# Redesigning a minibinder against a nucleotidyltransferase domain protein

The binder covered a largely apolar surface of a nucleotidyltransferase domain-containing protein from the TACK group of archaea, spanning helices rich in aromatic residues and the neighboring strands.

Target sequence: MSGPLSKLSGRHRRAIETFLAHVRSALKDVEVYLTGSLARGDWLEDSDVDLIVVSDELGHMPPWERYAFLRRLAPADVAFDIIAYTRAEFECFLAFREWLQNPDPLVRLL

Starting binder, 77 residues: NERREKAIKAAQDMYDYLEKNVKLAKKSDVPKSEKAQVIRHWKKLLKQLKKAAKKEGFPEMDDLLKEIEELIKEIEQ

Here is the predicted structure of the unmutated complex.
Amino acid sequence: MSGPLSKLSGRHRRAIETFLAHVRSALKDVEVYLTGSLARGDWLEDSDVDLIVVSDELGHMPPWERYAFLRRLAPADVAFDIIAYTRAEFECFLAFREWLQNPDPLVRLL
Amino acid sequence: NERREKAIKAAQDMYDYLEKNVKLAKKSDVPKSEKAQVIRHWKKLLKQLKKAAKKEGFPEMDDLLKEIEELIKEIEQ
């Protein structure tokens, strides 16, 4: 077992793999990044799975509807915190990141 | 200085984005519970940006962040 998920608990890894399979089926053009404590490596077993999803296919929805849609693709029994951006919105977020000290890592999963 | 220019542009873009979302939330009378996760995200980001702006002494950014905060409050209603 290798890759960015190999150092996570089995519970977190399986939850993320389930989400990735569902999102690939639901969205044609998508990027997914892991961030937060799981990306930093200082997670606890009950830590949230913090994800950023980037897809212009979500641009027709307001952000609260994007979250509702994506959250249903993840297992109900693991806490997920998902932020969805269009490409343009993600570029804005990256510009803020360049300015911030010590931003959380972004680890590309998809 | 280039870094500051990028940050200002990002803040202006965020302002425009949130302004559109104020209109969407009002038009559809969206419940607070439905917006809660996104509001938490924006507040967390705003807190980080405010801290960075204050540490650096960046008053133009402080002014924009104050306006952004008001838009977030308006969406949260």

Helices 1 and 2 of the binder made most of the contacts, reaching from target W64 and Y67, past the strand residues D81 to Y85, to F96, W99 and L100. All structures and binding changes were computational predictions, with nothing measured at the bench. Each design was compared with the parent sequence, the best one up to that point.

1. K6→L removed a helix 1 salt bridge to target E98, and E34→F replaced a helix 2 glutamate lying against target W64. Together they were predicted to weaken binding greatly. L6 found no lasting partner, and F34 met target Y67 and A68 instead of W64. Either the lost charge pair or the bulky ring could have been responsible.

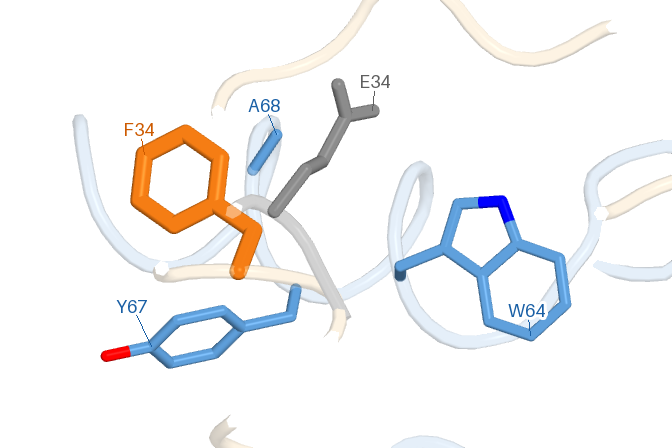
E34→F near target W64, Y67 and A68, with the old binder overlaid on the new pose, the old side chain gray, the new one orange and target residues blue. Each close-up shows one of several predicted models, with close polar atoms joined by dashes; the text counts only contacts that most of the models share.

2. E34→I changed the same W64 neighbor on its own, and was expected to reduce affinity. Isoleucine kept target W64 and added Y67, so extra apolar contact apparently did not make up for losing a flexible, charged side chain.

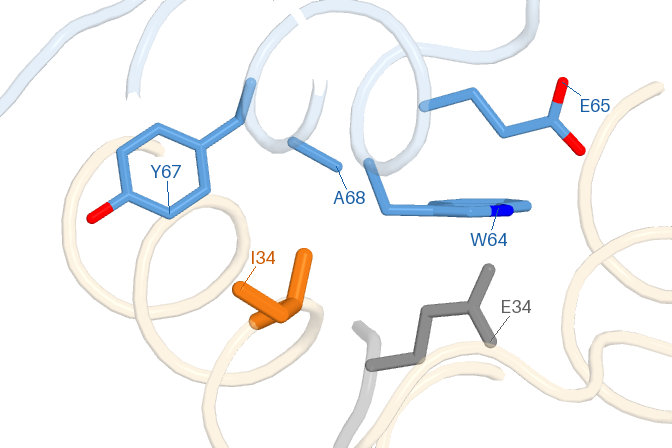
E34→I beside target W64, E65, Y67 and A68.

3. E34→V put a shorter branched residue against target W64. This design was predicted to bind much worse. Valine still touched W64, while binder K55 lost a distant hydrogen bond to target Q101. The series suggested that position 34 was poorly suited to purely hydrophobic residues.

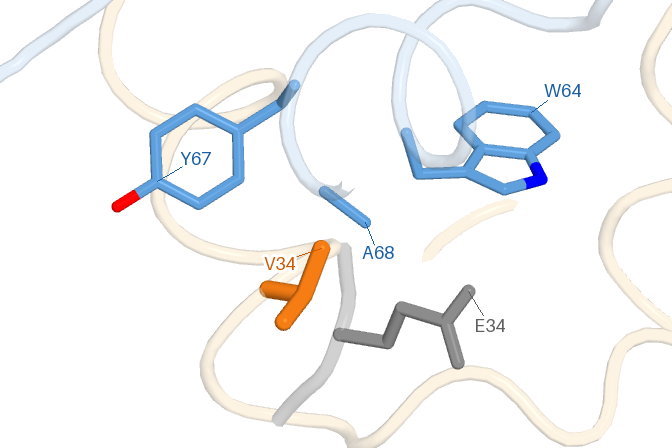
E34→V near target W64, Y67 and A68, with the old binder overlaid on the new pose.

4. Q37→N shortened a helix 2 residue that touched target Y67 and hydrogen-bonded to D81 and the I82 backbone, while F58→W enlarged a loop residue beside target W99. The pair was predicted to be neutral and was not kept. N37 retained Y67 and D81 but lost the backbone bond, and W58 stayed against W99. Opposing effects could not be excluded.

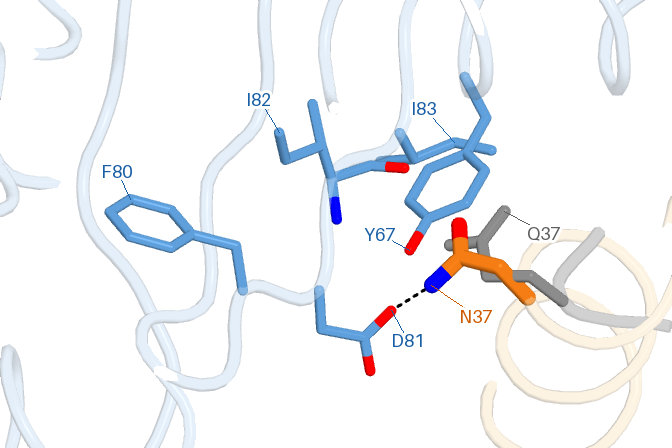
Q37→N with target Y67, F80, D81, I82 and I83.

5. Q37→H placed a ring at the same site by target Y67, D81 and I82, and I75→V trimmed a helix 3 residue that only grazed target W64. The design was predicted to strengthen binding and became the parent sequence. H37 kept the glutamine's contacts, hydrogen bonds included, and also rested against I82; V75 had no persistent contact. The pose shifted, bringing binder A10, M14 and Y17 against target A95, F93 and Y85, respectively, and breaking the K6 salt bridge. Histidine's combination of a flat face and polar nitrogens plausibly suited the strand, although neither substitution was tested alone.

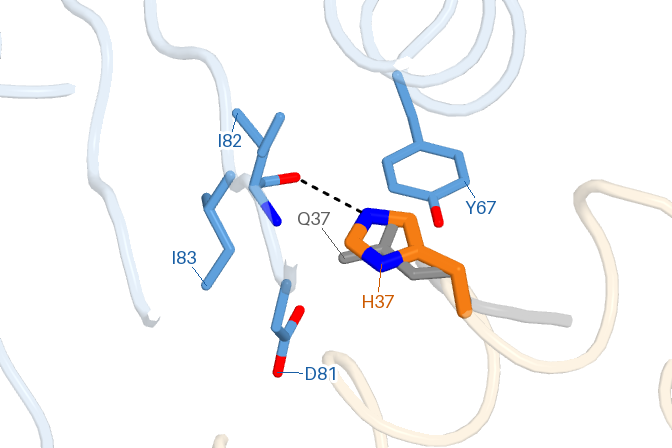
Q37→H with target Y67, D81, I82 and I83.

6. In helix 1, A7→F enlarged a residue facing target W99. The substitution was predicted to destabilize the complex. F7 still touched W99, but the newly acquired contacts with target A95, F93 and Y85 disappeared, suggesting that the ring had pushed helix 1 out of place.

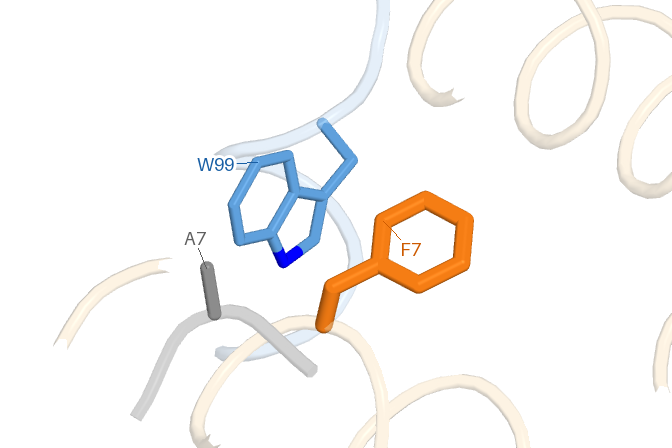
A7→F next to target W99.

7. Binder A10, one turn along, sat against target A95. A10→M was predicted to be deleterious. Methionine reached target F96 and W99 instead, while binder M14 lost F93 and F96 and Y17 lost Y85. The longer side chain seemed to make its contacts at its neighbors' expense.

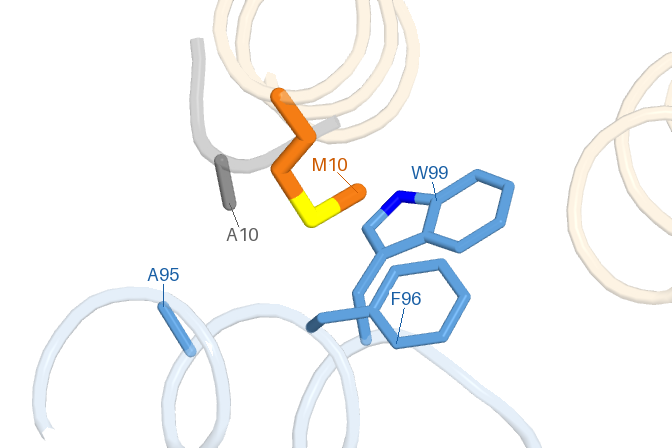
A10→M among target A95, F96 and W99.

8. V30→L enlarged a loop residue touching target W64, and Q48→V shortened a helix 2 residue touching target F96 and L100. Affinity was expected to fall sharply. Both new residues kept those partners, but binder E34 lost W64 and L45 lost F96. Crowding in the loop or valine's weak preference for helices might have contributed; the two could not be separated.

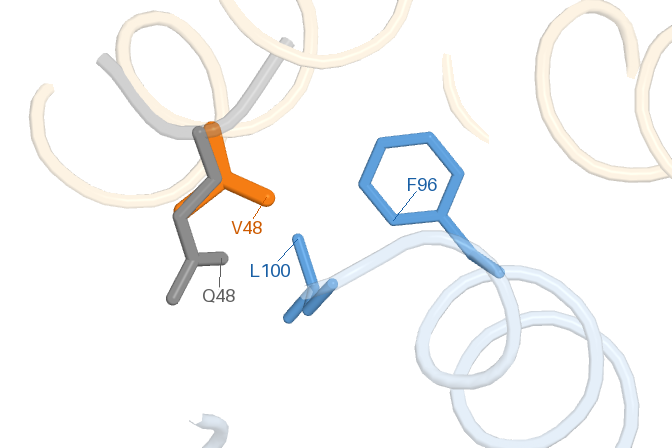
Q48→V beside target F96 and L100.

9. R40→A removed a helix 2 arginine that formed a salt bridge with target D81 in the parent sequence. It was predicted to weaken binding. Alanine made no stable contact, and binder E34 came away from target W64, Y67 and A68. The charge pair had probably helped anchor this part of the helix.

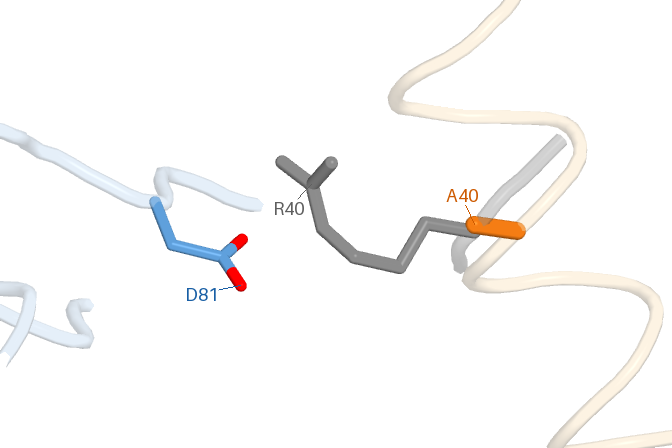
R40→A opposite target D81.

10. A7→G removed the methyl group against target W99, and E34→Q neutralized the residue touching target W64, Y67 and A68. Predicted affinity hardly changed, so the parent sequence stayed. G7 only brushed W99, while Q34 kept W64 and A68. Unless the substitutions offset each other, length and polarity mattered more at position 34 than charge.

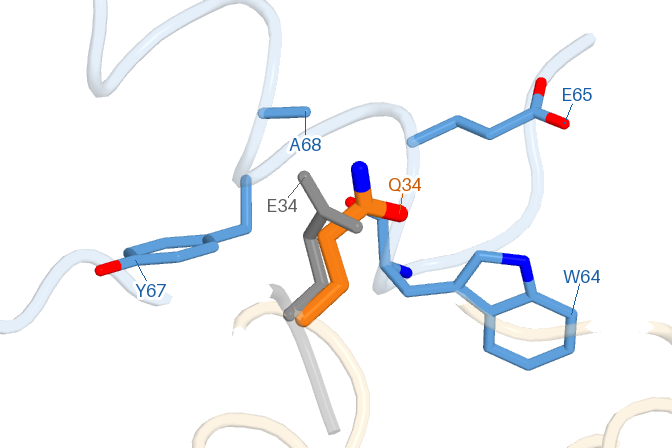
E34→Q with target W64, E65, Y67 and A68.

11. A10→P put proline into helix 1 opposite target A95. The design was predicted to bind worse. P10 touched A95, F96 and W99, but binder R3 lost W99. Proline lacks the backbone NH needed for helical hydrogen bonding, and the resulting strain may have outweighed its added contacts.

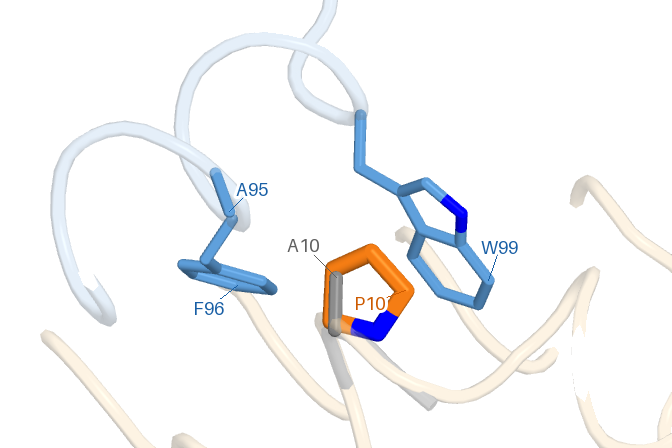
P10 in place of A10, with target A95, F96 and W99.

12. The loop residue P31 made only glancing contact with target W64. P31→I was expected to reduce affinity. Isoleucine did not engage the target consistently, and binder S28 lost W64 while E34 lost Y67. The proline may have acted indirectly, by holding the loop in shape.

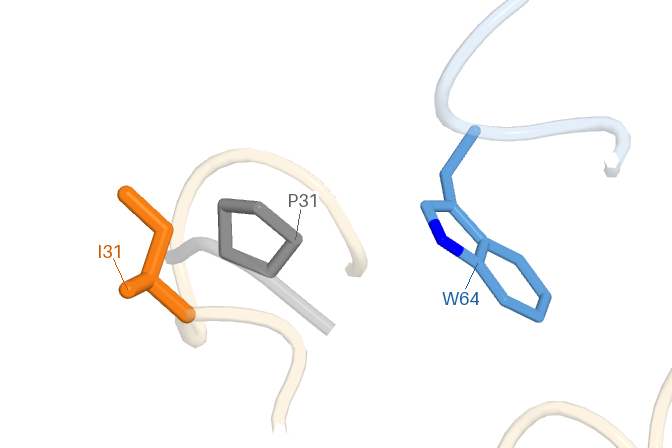
P31→I near target W64.

13. A7→D and A25→M replaced helix 1 alanines that touched target W99 and W64, respectively. The combination was predicted to destabilize the complex. Each new residue kept its tryptophan, but binder R3, S28 and H37 lost side-chain contacts. A carboxylate against an indole face was a plausible cost, though the methionine could also have contributed.

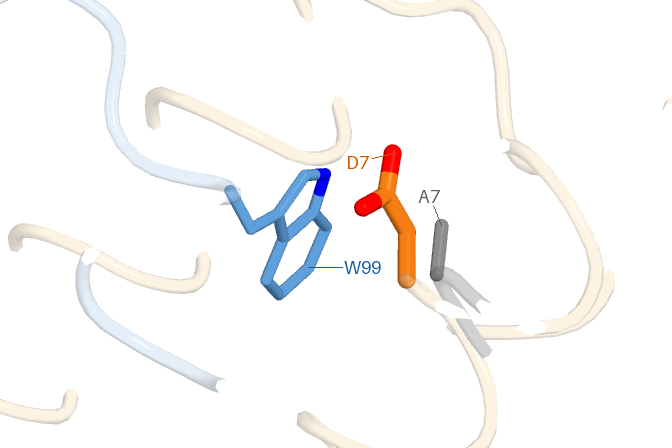
A7→D next to target W99.

14. A25→I enlarged the alanine beside target W64 on its own. It was predicted to leave binding essentially unchanged and was not adopted. I25 touched W64 and binder H41 gained Y85, while S28 and E34 lost W64. The site appeared to accept bulk by trading contacts.

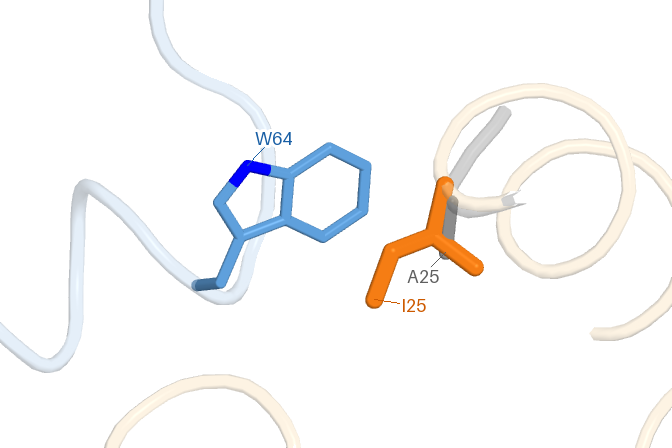
A25→I beside target W64.

15. L45→Q made a helix 2 residue polar where it lay against target F96. The substitution was predicted to be strongly deleterious. Q45 left F96 and hydrogen-bonded to target Y85, and binder E34 lost its contacts. The new bond probably could not repay the cost of placing an amide in largely apolar surroundings.

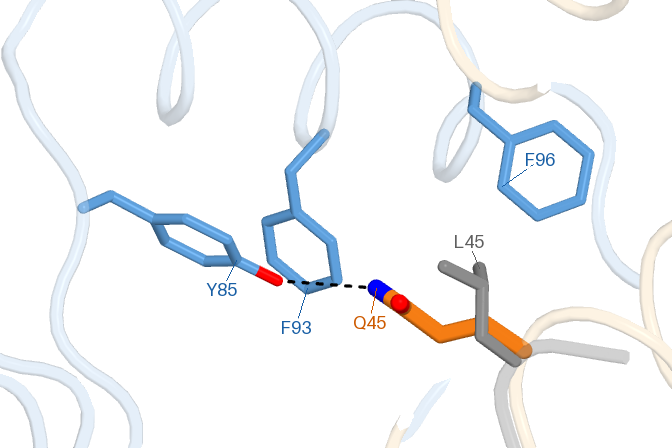
L45→Q among target Y85, F93 and F96.

16. Farther along helix 2, A52 also touched target F96. A52→I was expected to enhance affinity and was carried into the parent sequence. Isoleucine spanned target F96, W99 and L100, and binder H41, W42 and E56 gained contacts with Y85, W64 and W99, respectively, although L45 lost F96. The larger apolar side chain likely filled space that alanine had left open.

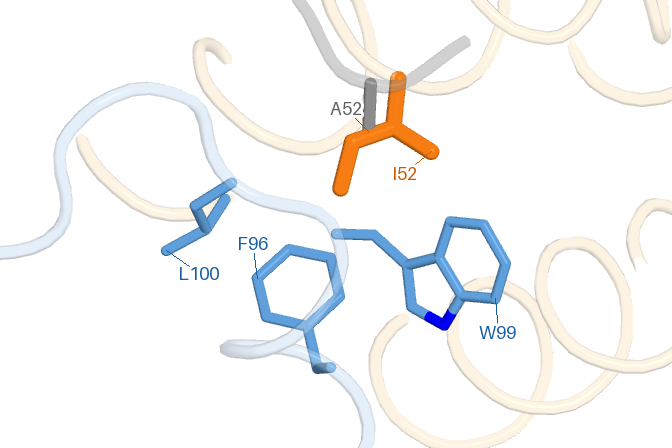
A52→I with target F96, W99 and L100.

17. N1→S changed a terminal residue with no consistent target contact, and L49→A shortened a helix 2 leucine against target F96. The design was predicted to bind far worse. S1 remained unengaged and A49 touched F96 and W99, but the pose shifted, separating binder M14 from F93 and Y17 from Y85. Lost leucine bulk was the likelier cause, though it was not isolated.

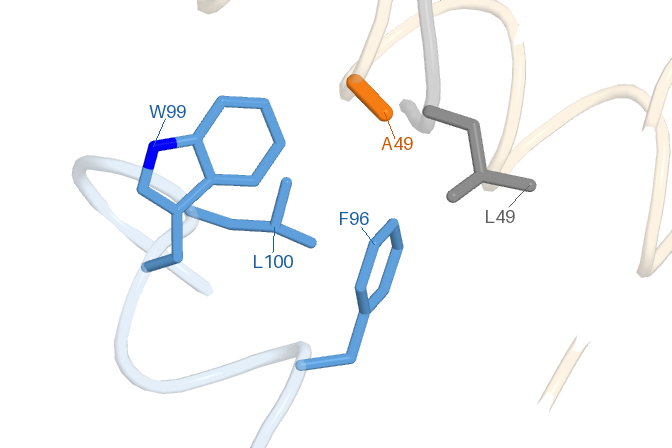
L49→A near target F96, W99 and L100.

18. Q48→E added a charge to the residue touching target F96 and L100. The effect was predicted to be neutral, and the parent sequence was retained. E48 kept both contacts, perhaps because they relied on the aliphatic stem that glutamate shares with glutamine.

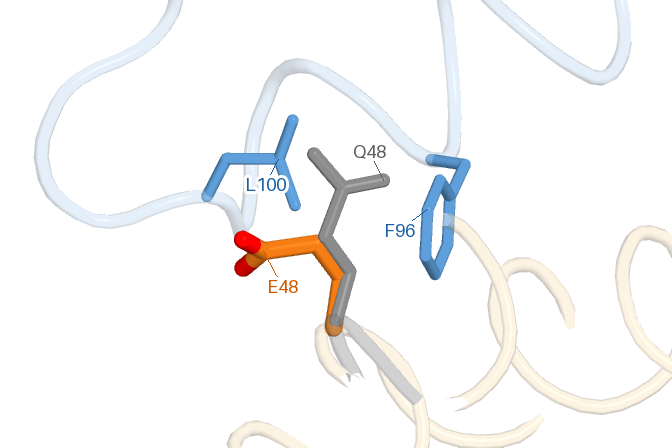
Q48→E beside target F96 and L100.

The best design overall was design 16, carrying Q37→H, A52→I and I75→V. It was predicted to bind better than the starting binder, with a confidently modelled interface.

Final binder: NERREKAIKAAQDMYDYLEKNVKLAKKSDVPKSEKAHVIRHWKKLLKQLKKIAKKEGFPEMDDLLKEIEELIKEVEQ

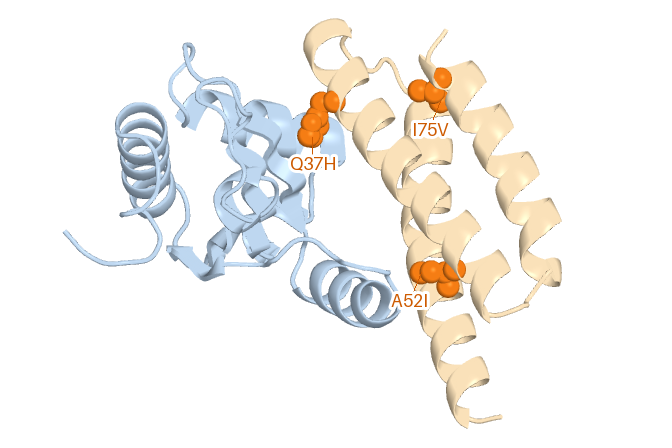
The final complex, with the target pale blue, the binder pale orange and the side chains that differ from the start as orange spheres.

Around target F96, W99 and L100, the predictions favored substantial apolar side chains on binder helix 2: isoleucine at 52, leucine at 45 and probably leucine at 49. The facing positions 7 and 10 of helix 1 were best left as alanine, with M14 and Y17 lying against target F93 and Y85. At target D81 and I82, the favored arrangement was polar, with arginine at binder position 40 and, less certainly, histidine at 37. Near target W64, the predictions favored a long polar residue at 34 and proline at 31. They argued against hydrophobic replacements at 34, bulk at 7 or 10, proline at 10 and glutamine at 45, even where these made new contacts.